A helical minibinder against an AbiEii/AbiGii family protein

The binder covers a mixed surface of a Nocardia aurantia nucleotidyl transferase from the AbiEii/AbiGii toxin family, where nonpolar patches on strands and helices lie among glycine-containing loops and charged side chains. The effects on binding described here, like the structures behind them, come from computation and not from experiment.

Target sequence: MTVQSLLPNATMIGGSAVTVHTGHRLSGDADLVLRNLDRDWQEVRSELEDLQDWITDHPKIPTNLMGRYGGARVSVRKLNRLRDIELAEVTYQGRPLRVAAPAELVRMKALAILARNLTRDYVDIVALDEGLREAGSSAATAIAAFDNYYSEHKSAGSLARQVITALADPNPRETDPQAVLDELAGLRNDLKNWEQIRLRCQRIAEDIE

Starting binder, 66 residues with three helices: GDEEVEAYYEAVKKYIKETGAKQVIERLEKMLEETDNEDVKALLMILIFILIQFENLNGSDSSSSQ

In silico complex, binder last:
Amino acid sequence: MTVQSLLPNATMIGGSAVTVHTGHRLSGDADLVLRNLDRDWQEVRSELEDLQDWITDHPKIPTNLMGRYGGARVSVRKLNRLRDIELAEVTYQGRPLRVAAPAELVRMKALAILARNLTRDYVDIVALDEGLREAGSSAATAIAAFDNYYSEHKSAGSLARQVITALADPNPRETDPQAVLDELAGLRNDLKNWEQIRLRCQRIAEDIE
Amino acid sequence: GDEEVEAYYEAVKKYIKETGAKQVIERLEKMLEETDNEDVKALLMILIFILIQFENLNGSDSSSSQ
Repeated sequence: MTVQSLLPNATMIGGSAVTVHTGHRLSGDADLVLRNLDRDWQEVRSELEDLQDWITDHPKIPTNLMGRYGGARVSVRKLNRLRDIELAEVTYQGRPLRVAAPAELVRMKALAILARNLTRDYVDIVALDEGLREAGSSAATAIAAFDNYYSEHKSAGSLARQVITALADPNPRETDPQAVLDELAGLRNDLKNWEQIRLRCQRIAEDIE
Repeated sequence: GDEEVEAYYEAVKKYIKETGAKQVIERLEKMLEETDNEDVKALLMILIFILIQFENLNGSDSSSSQ
């Protein structure tokens, strides 16, 4: 039994979780998912409000706790699917981090592409794919299984199919994705090429099919 | 999430420059030792991770130090 089997339910997700695995860019967000946030919301809020320089964004719905700490946006959200998040064991400065596994982060970033379609979401998938391929897997494999993790969301058909379509023709909301890459804090230099990111996404889409 | 990447990155950089990353990390580590709430512990560790990443950027950026 590892130390992580005794850790809290909170799971690190979002851009900071991707960065834990990849180191490819900086993220100014602290994102967590809690299965029982609606039960624990007031307790977590109360403790956070004891931090100097913490600001709660209130009033918020009880399934989300939003705030800011030193400029960092903090989001704690209720897990809104039946299947638990796959975890990775990571140790940071001698402390265990409960972090979503790279394959889960690919699926979450794919959902983010469908919802908001931002340049950095494509970059994050490419960076995660690099690590997954080194481990004998791939972003394509994670996305091929997409509907198994989000079975409650099959309202109009396969979400995996929608993700494949988006990756096959990346068209992020920003007018100039290259300018976005040039401005992403800490972004690894070899990732500062939108055309290469776009081609990598197209390769991932082809590998799913 | 609903991230506005540019706004958050600049706000964190400003906070670190004005307050000092070491001082903020020590504050977070003290709370990490004092709290019995494991979910708050997880959040504190994420915040510490973010601050260290931004401290490294300030070092590599060199624009804030001679």

Each design adds mutations to the baseline, the best binder so far. Mutations always refer to the binder.

Y8F with L47P is expected to reduce affinity sharply. In the baseline, Y8 rests against target R73 and L47 against target Y69. The variant cannot be placed reliably, so its contacts are unknown. Phenylalanine only removes a hydroxyl, whereas proline interrupts helical hydrogen bonding, making damage to the third helix the likelier cause.

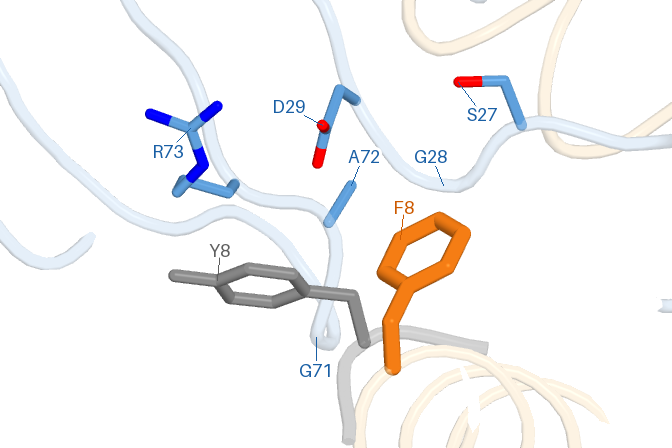
Y8F overlaid on the earlier pose near target G28, A72 and R73, with the old side chain gray, the new one orange and target residues blue. In every panel, a dashed line is a polar contact in that particular model; some don't hold up in repeat predictions, and the text doesn't count them.

E3W and R27N together bring a predicted loss. Binder E3 forms a salt bridge with target R120, and binder R27 forms one with target D53. Neither replacement is charged, so both pairings are presumably forfeited, although the new binding mode is uncertain.

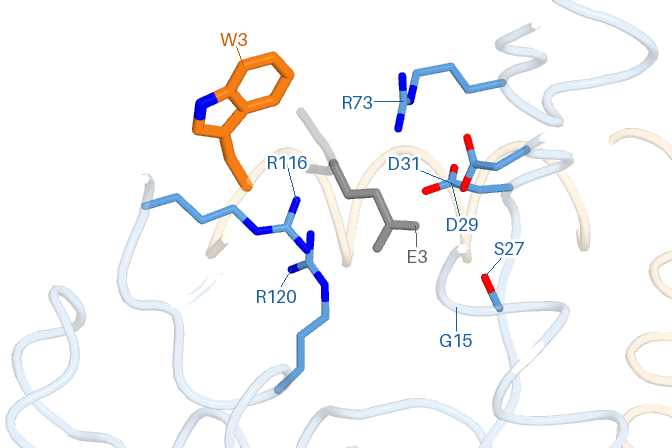
E3W overlaid on the earlier pose, beside target D31 and R120.

With A11L, V24M, L28I and L43H, the modelled interaction gets much weaker. The original residues meet target G71, Y69 and a nonpolar patch of L32, L48 and V74. No dependable pose emerges. Polar histidine may suit that patch poorly, and leucine may crowd G71, but the four effects cannot be separated.

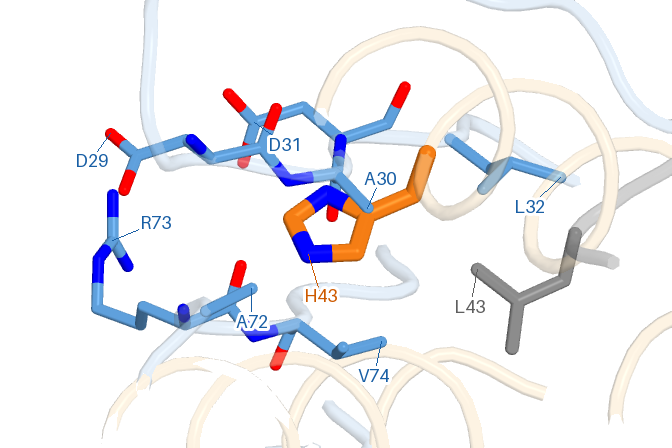
L43H overlaid on the earlier pose, near target L32 and V74.

The combination of I46Y and L51F is computed to be favorable. Tyrosine keeps the isoleucine's contacts with target M12, A30 and L32, extends to S16, A17 and D31, and hydrogen bonds to the backbone of I13 and A17. Binder position 51, previously without a steady partner, now lies against target Y69 and G70. Both rings appear to fill unused space, and both enter the baseline.

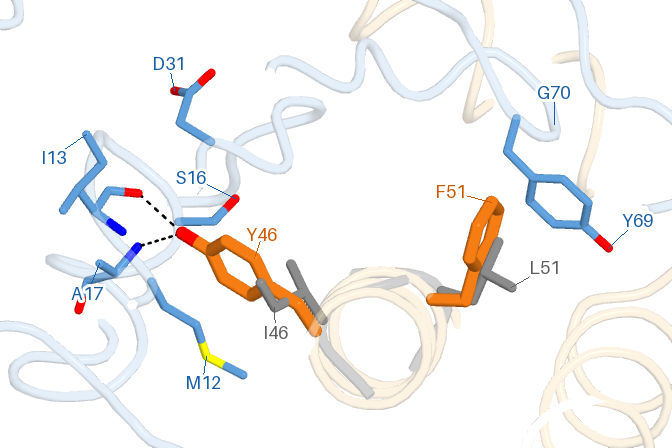
I46Y and L51F among target M12, I13, A17, Y69 and G70.

A large predicted loss follows E29I, A42E, Q53E and L57E. In the baseline, E29 pairs with target R95, Q53 hydrogen bonds to target Y92, L57 contacts target L26, and A42 sits at the edge of target M12 and L32. The variant's pose is unresolved, but placing carboxylates beside nonpolar groups is plausibly costly.

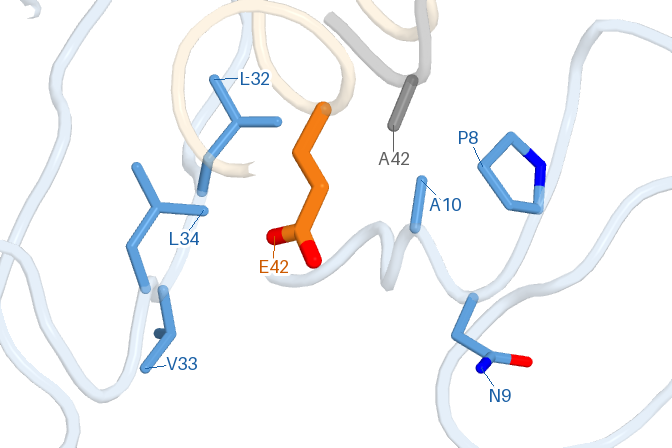
A42E near target P8, A10 and L32.

V12S plus I52M is expected to reduce affinity. Serine trades valine's packing on target G71 and A72 for a hydrogen bond to the A72 backbone, while methionine retains target Y92 but loses Q93. The new bond may not repay the lost packing.

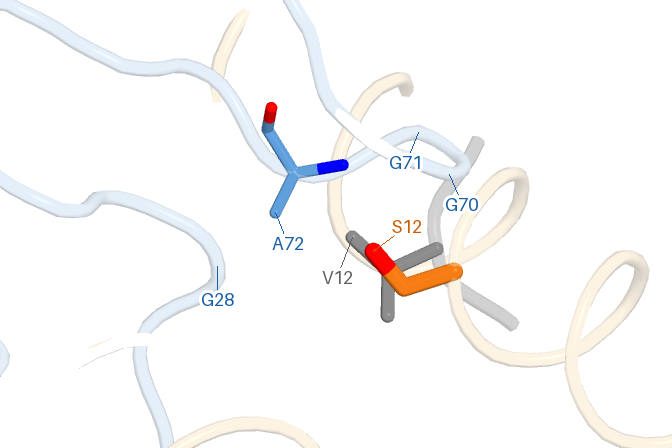
V12S beside target G71 and A72.

The set E29K, A42D, L43M and Y46W is computed to be unfavorable. Binder D42 takes over the salt bridge to target R95 that position 29 gives up, and binder M43 keeps target L32 but leaves L48 and V74 for other neighbors. Tryptophan turns toward target V20, L97 and V99 without the tyrosine's backbone hydrogen bonds, a possible source of the loss.

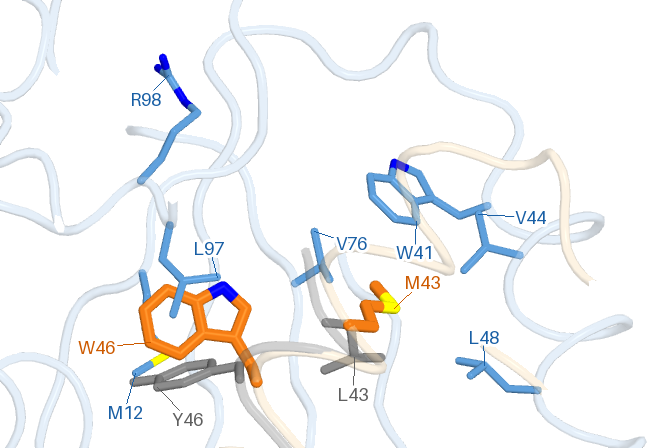
Y46W and L43M with target M12, V44, V76 and L97.

For A11T, Y46F, F49N and Q53W, the modelled interaction gets far weaker. The binder shifts, and its T11 only grazes target G71. Phenylalanine at 46 keeps some packing but has no hydroxyl for the target backbone. Asparagine at 49 leaves target T19, V20 and Y92, which binder W53 now covers. The result is consistent with a role for the tyrosine hydroxyl, without isolating it.

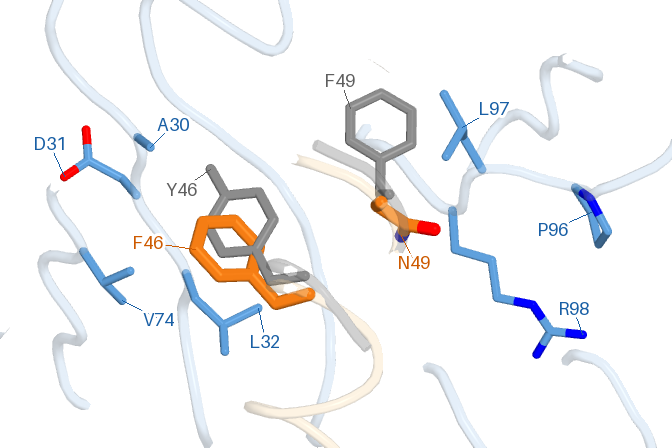
Y46F and F49N with the old binder overlaid on the new pose, near target A30, L32 and L97.

E29M with I50L leaves predicted affinity essentially unchanged, and the baseline stands. Methionine gives up the salt bridge to target R95, and leucine moves from target S16 and A30 to G28 and A72. That salt bridge therefore seems dispensable, unless the repacking compensates.

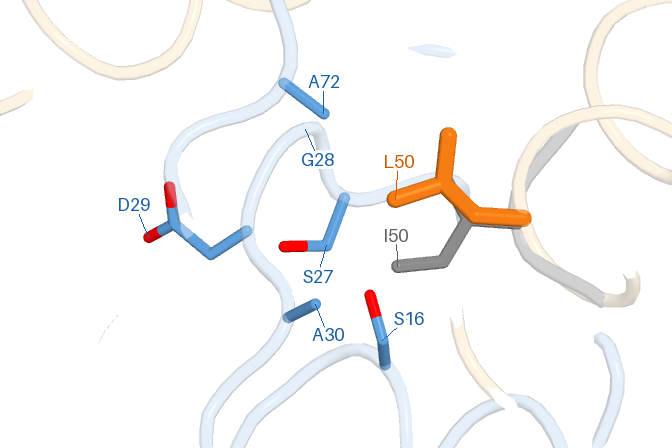
I50L among target S16, G28, A30 and A72.

M45L and L57Y are expected to enhance affinity. Leucine preserves the contact with target R95, while tyrosine keeps target L26 and also reaches G186. Binder I48 and F49 gain contacts with target R95 and L97, respectively. Broader packing probably explains the gain, and the pair is carried forward.

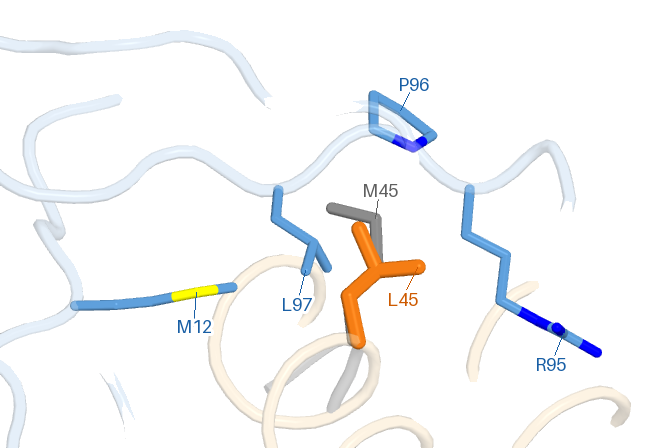
M45L near target R95, P96 and L97.

Adding G1N and V5S makes no appreciable difference to the modelled interaction. Position 1 has no steady partner either way. Serine turns a glancing contact with target D29 into a hydrogen bond, perhaps worth little where water competes. Neither is kept.

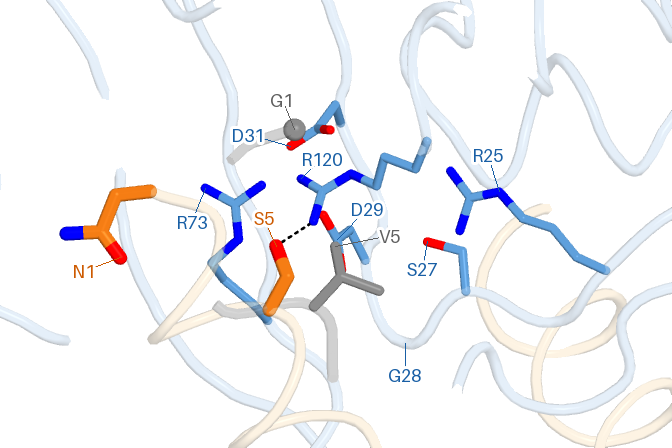
V5S and G1N, with target D29 and R120.

V5S paired with Q53K is computed to be about neutral. Here serine only brushes target D29 and R120, and lysine loses the glutamine's hydrogen bond to target Y92. That bond appears inessential, and the baseline is unchanged.

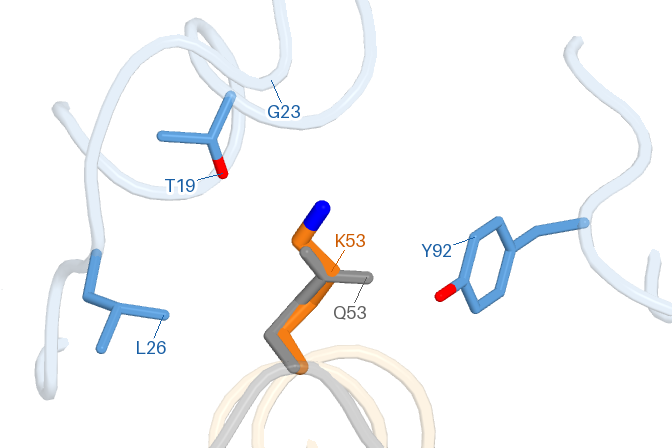
Q53K near target G23, L26 and Y92.

E3D, L28Q, T35I and A42Y produce a steep predicted loss. Position 3 has no steady contact before or after, and glutamine still meets target Y69. Isoleucine exchanges a hydrogen bond to target E47 for packing on target L51, while tyrosine reaches target P8, P96 and R98. These contacts do not readily explain so large a drop.

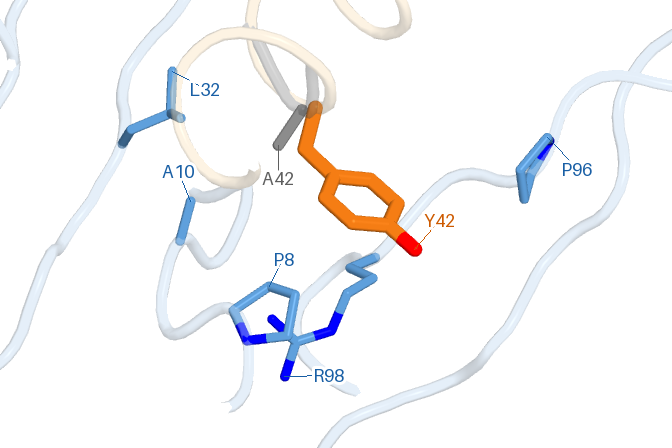
A42Y beside target P8, P96 and R98.

With V5S, Y9S, T35V and E38P, the modelled interaction gets stronger. Binder S5 hydrogen bonds to target R120. Binder S9 gives up packing on target L26 and A185 to bond with the G28 backbone, and binder E6 gains a bond to the A185 backbone. Valine loses the hydrogen bond to target E47, while proline adds contact with target P8. Proline here begins the third helix, where it is usually well tolerated. Because V5S shows no benefit in its earlier pairings, the gain probably depends on its companions. All four join the baseline.

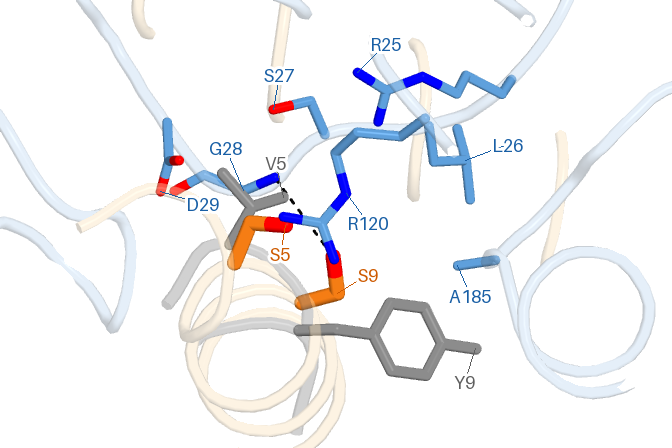
Y9S and V5S near target L26, G28, R120 and A185.

E6N with F54D is expected to reduce affinity. Asparagine loses the glutamate's contact with target L184 and its bond to the A185 backbone. Aspartate scarcely reaches target L26, whereas phenylalanine covers L26, S27 and G28. Both shorter side chains seem to surrender useful contact, and neither is retained.

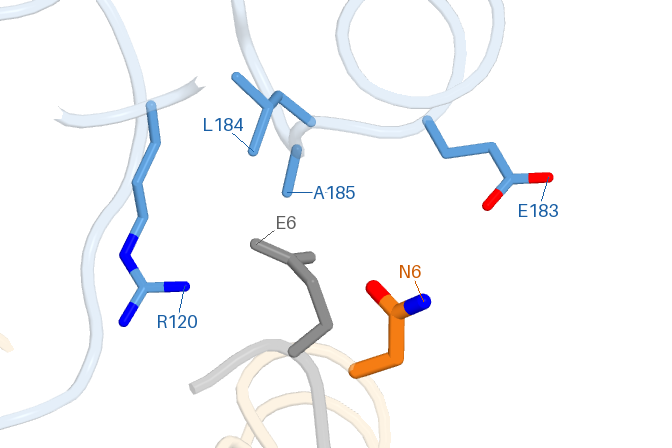
E6N near target E183, L184 and A185.

The best design thus combines V5S, Y9S, T35V, E38P, M45L, I46Y, L51F and L57Y. It is predicted to bind much more strongly than the starting binder, with a confidently modelled interface.

Final binder: GDEESEAYSEAVKKYIKETGAKQVIERLEKMLEEVDNPDVKALLLYLIFIFIQFENYNGSDSSSSQ

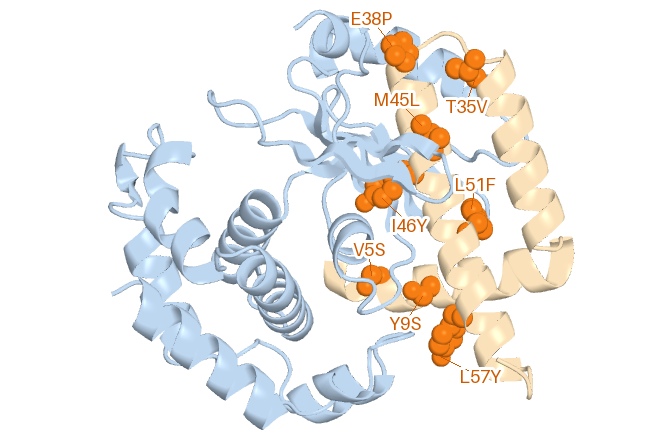
The final complex, with the target pale blue, the binder pale orange and side chains that differ from the start as orange spheres.

The predictions favor an interface carried by the binder's third helix, although grouped mutations leave individual contributions uncertain. Tyrosine at 46 both packs and reaches the backbone of target I13 and A17. Aromatic rings at 49, 51, 54 and 57 cover the target around V20, Y69 and L26, supported by aliphatic residues at 43, 45, 47 and 50. Outside that helix, the favored arrangement has valine at 12 against target G71 and A72, serines at 5 and 9 and glutamate at 6 as hydrogen-bonding partners, and arginine at 27 opposite target D53. The predictions argue against proline in the middle of the third helix, bulky or acidic residues at 42, other aromatics at 46, and polar replacements for the side chains that cover the target's nonpolar patches.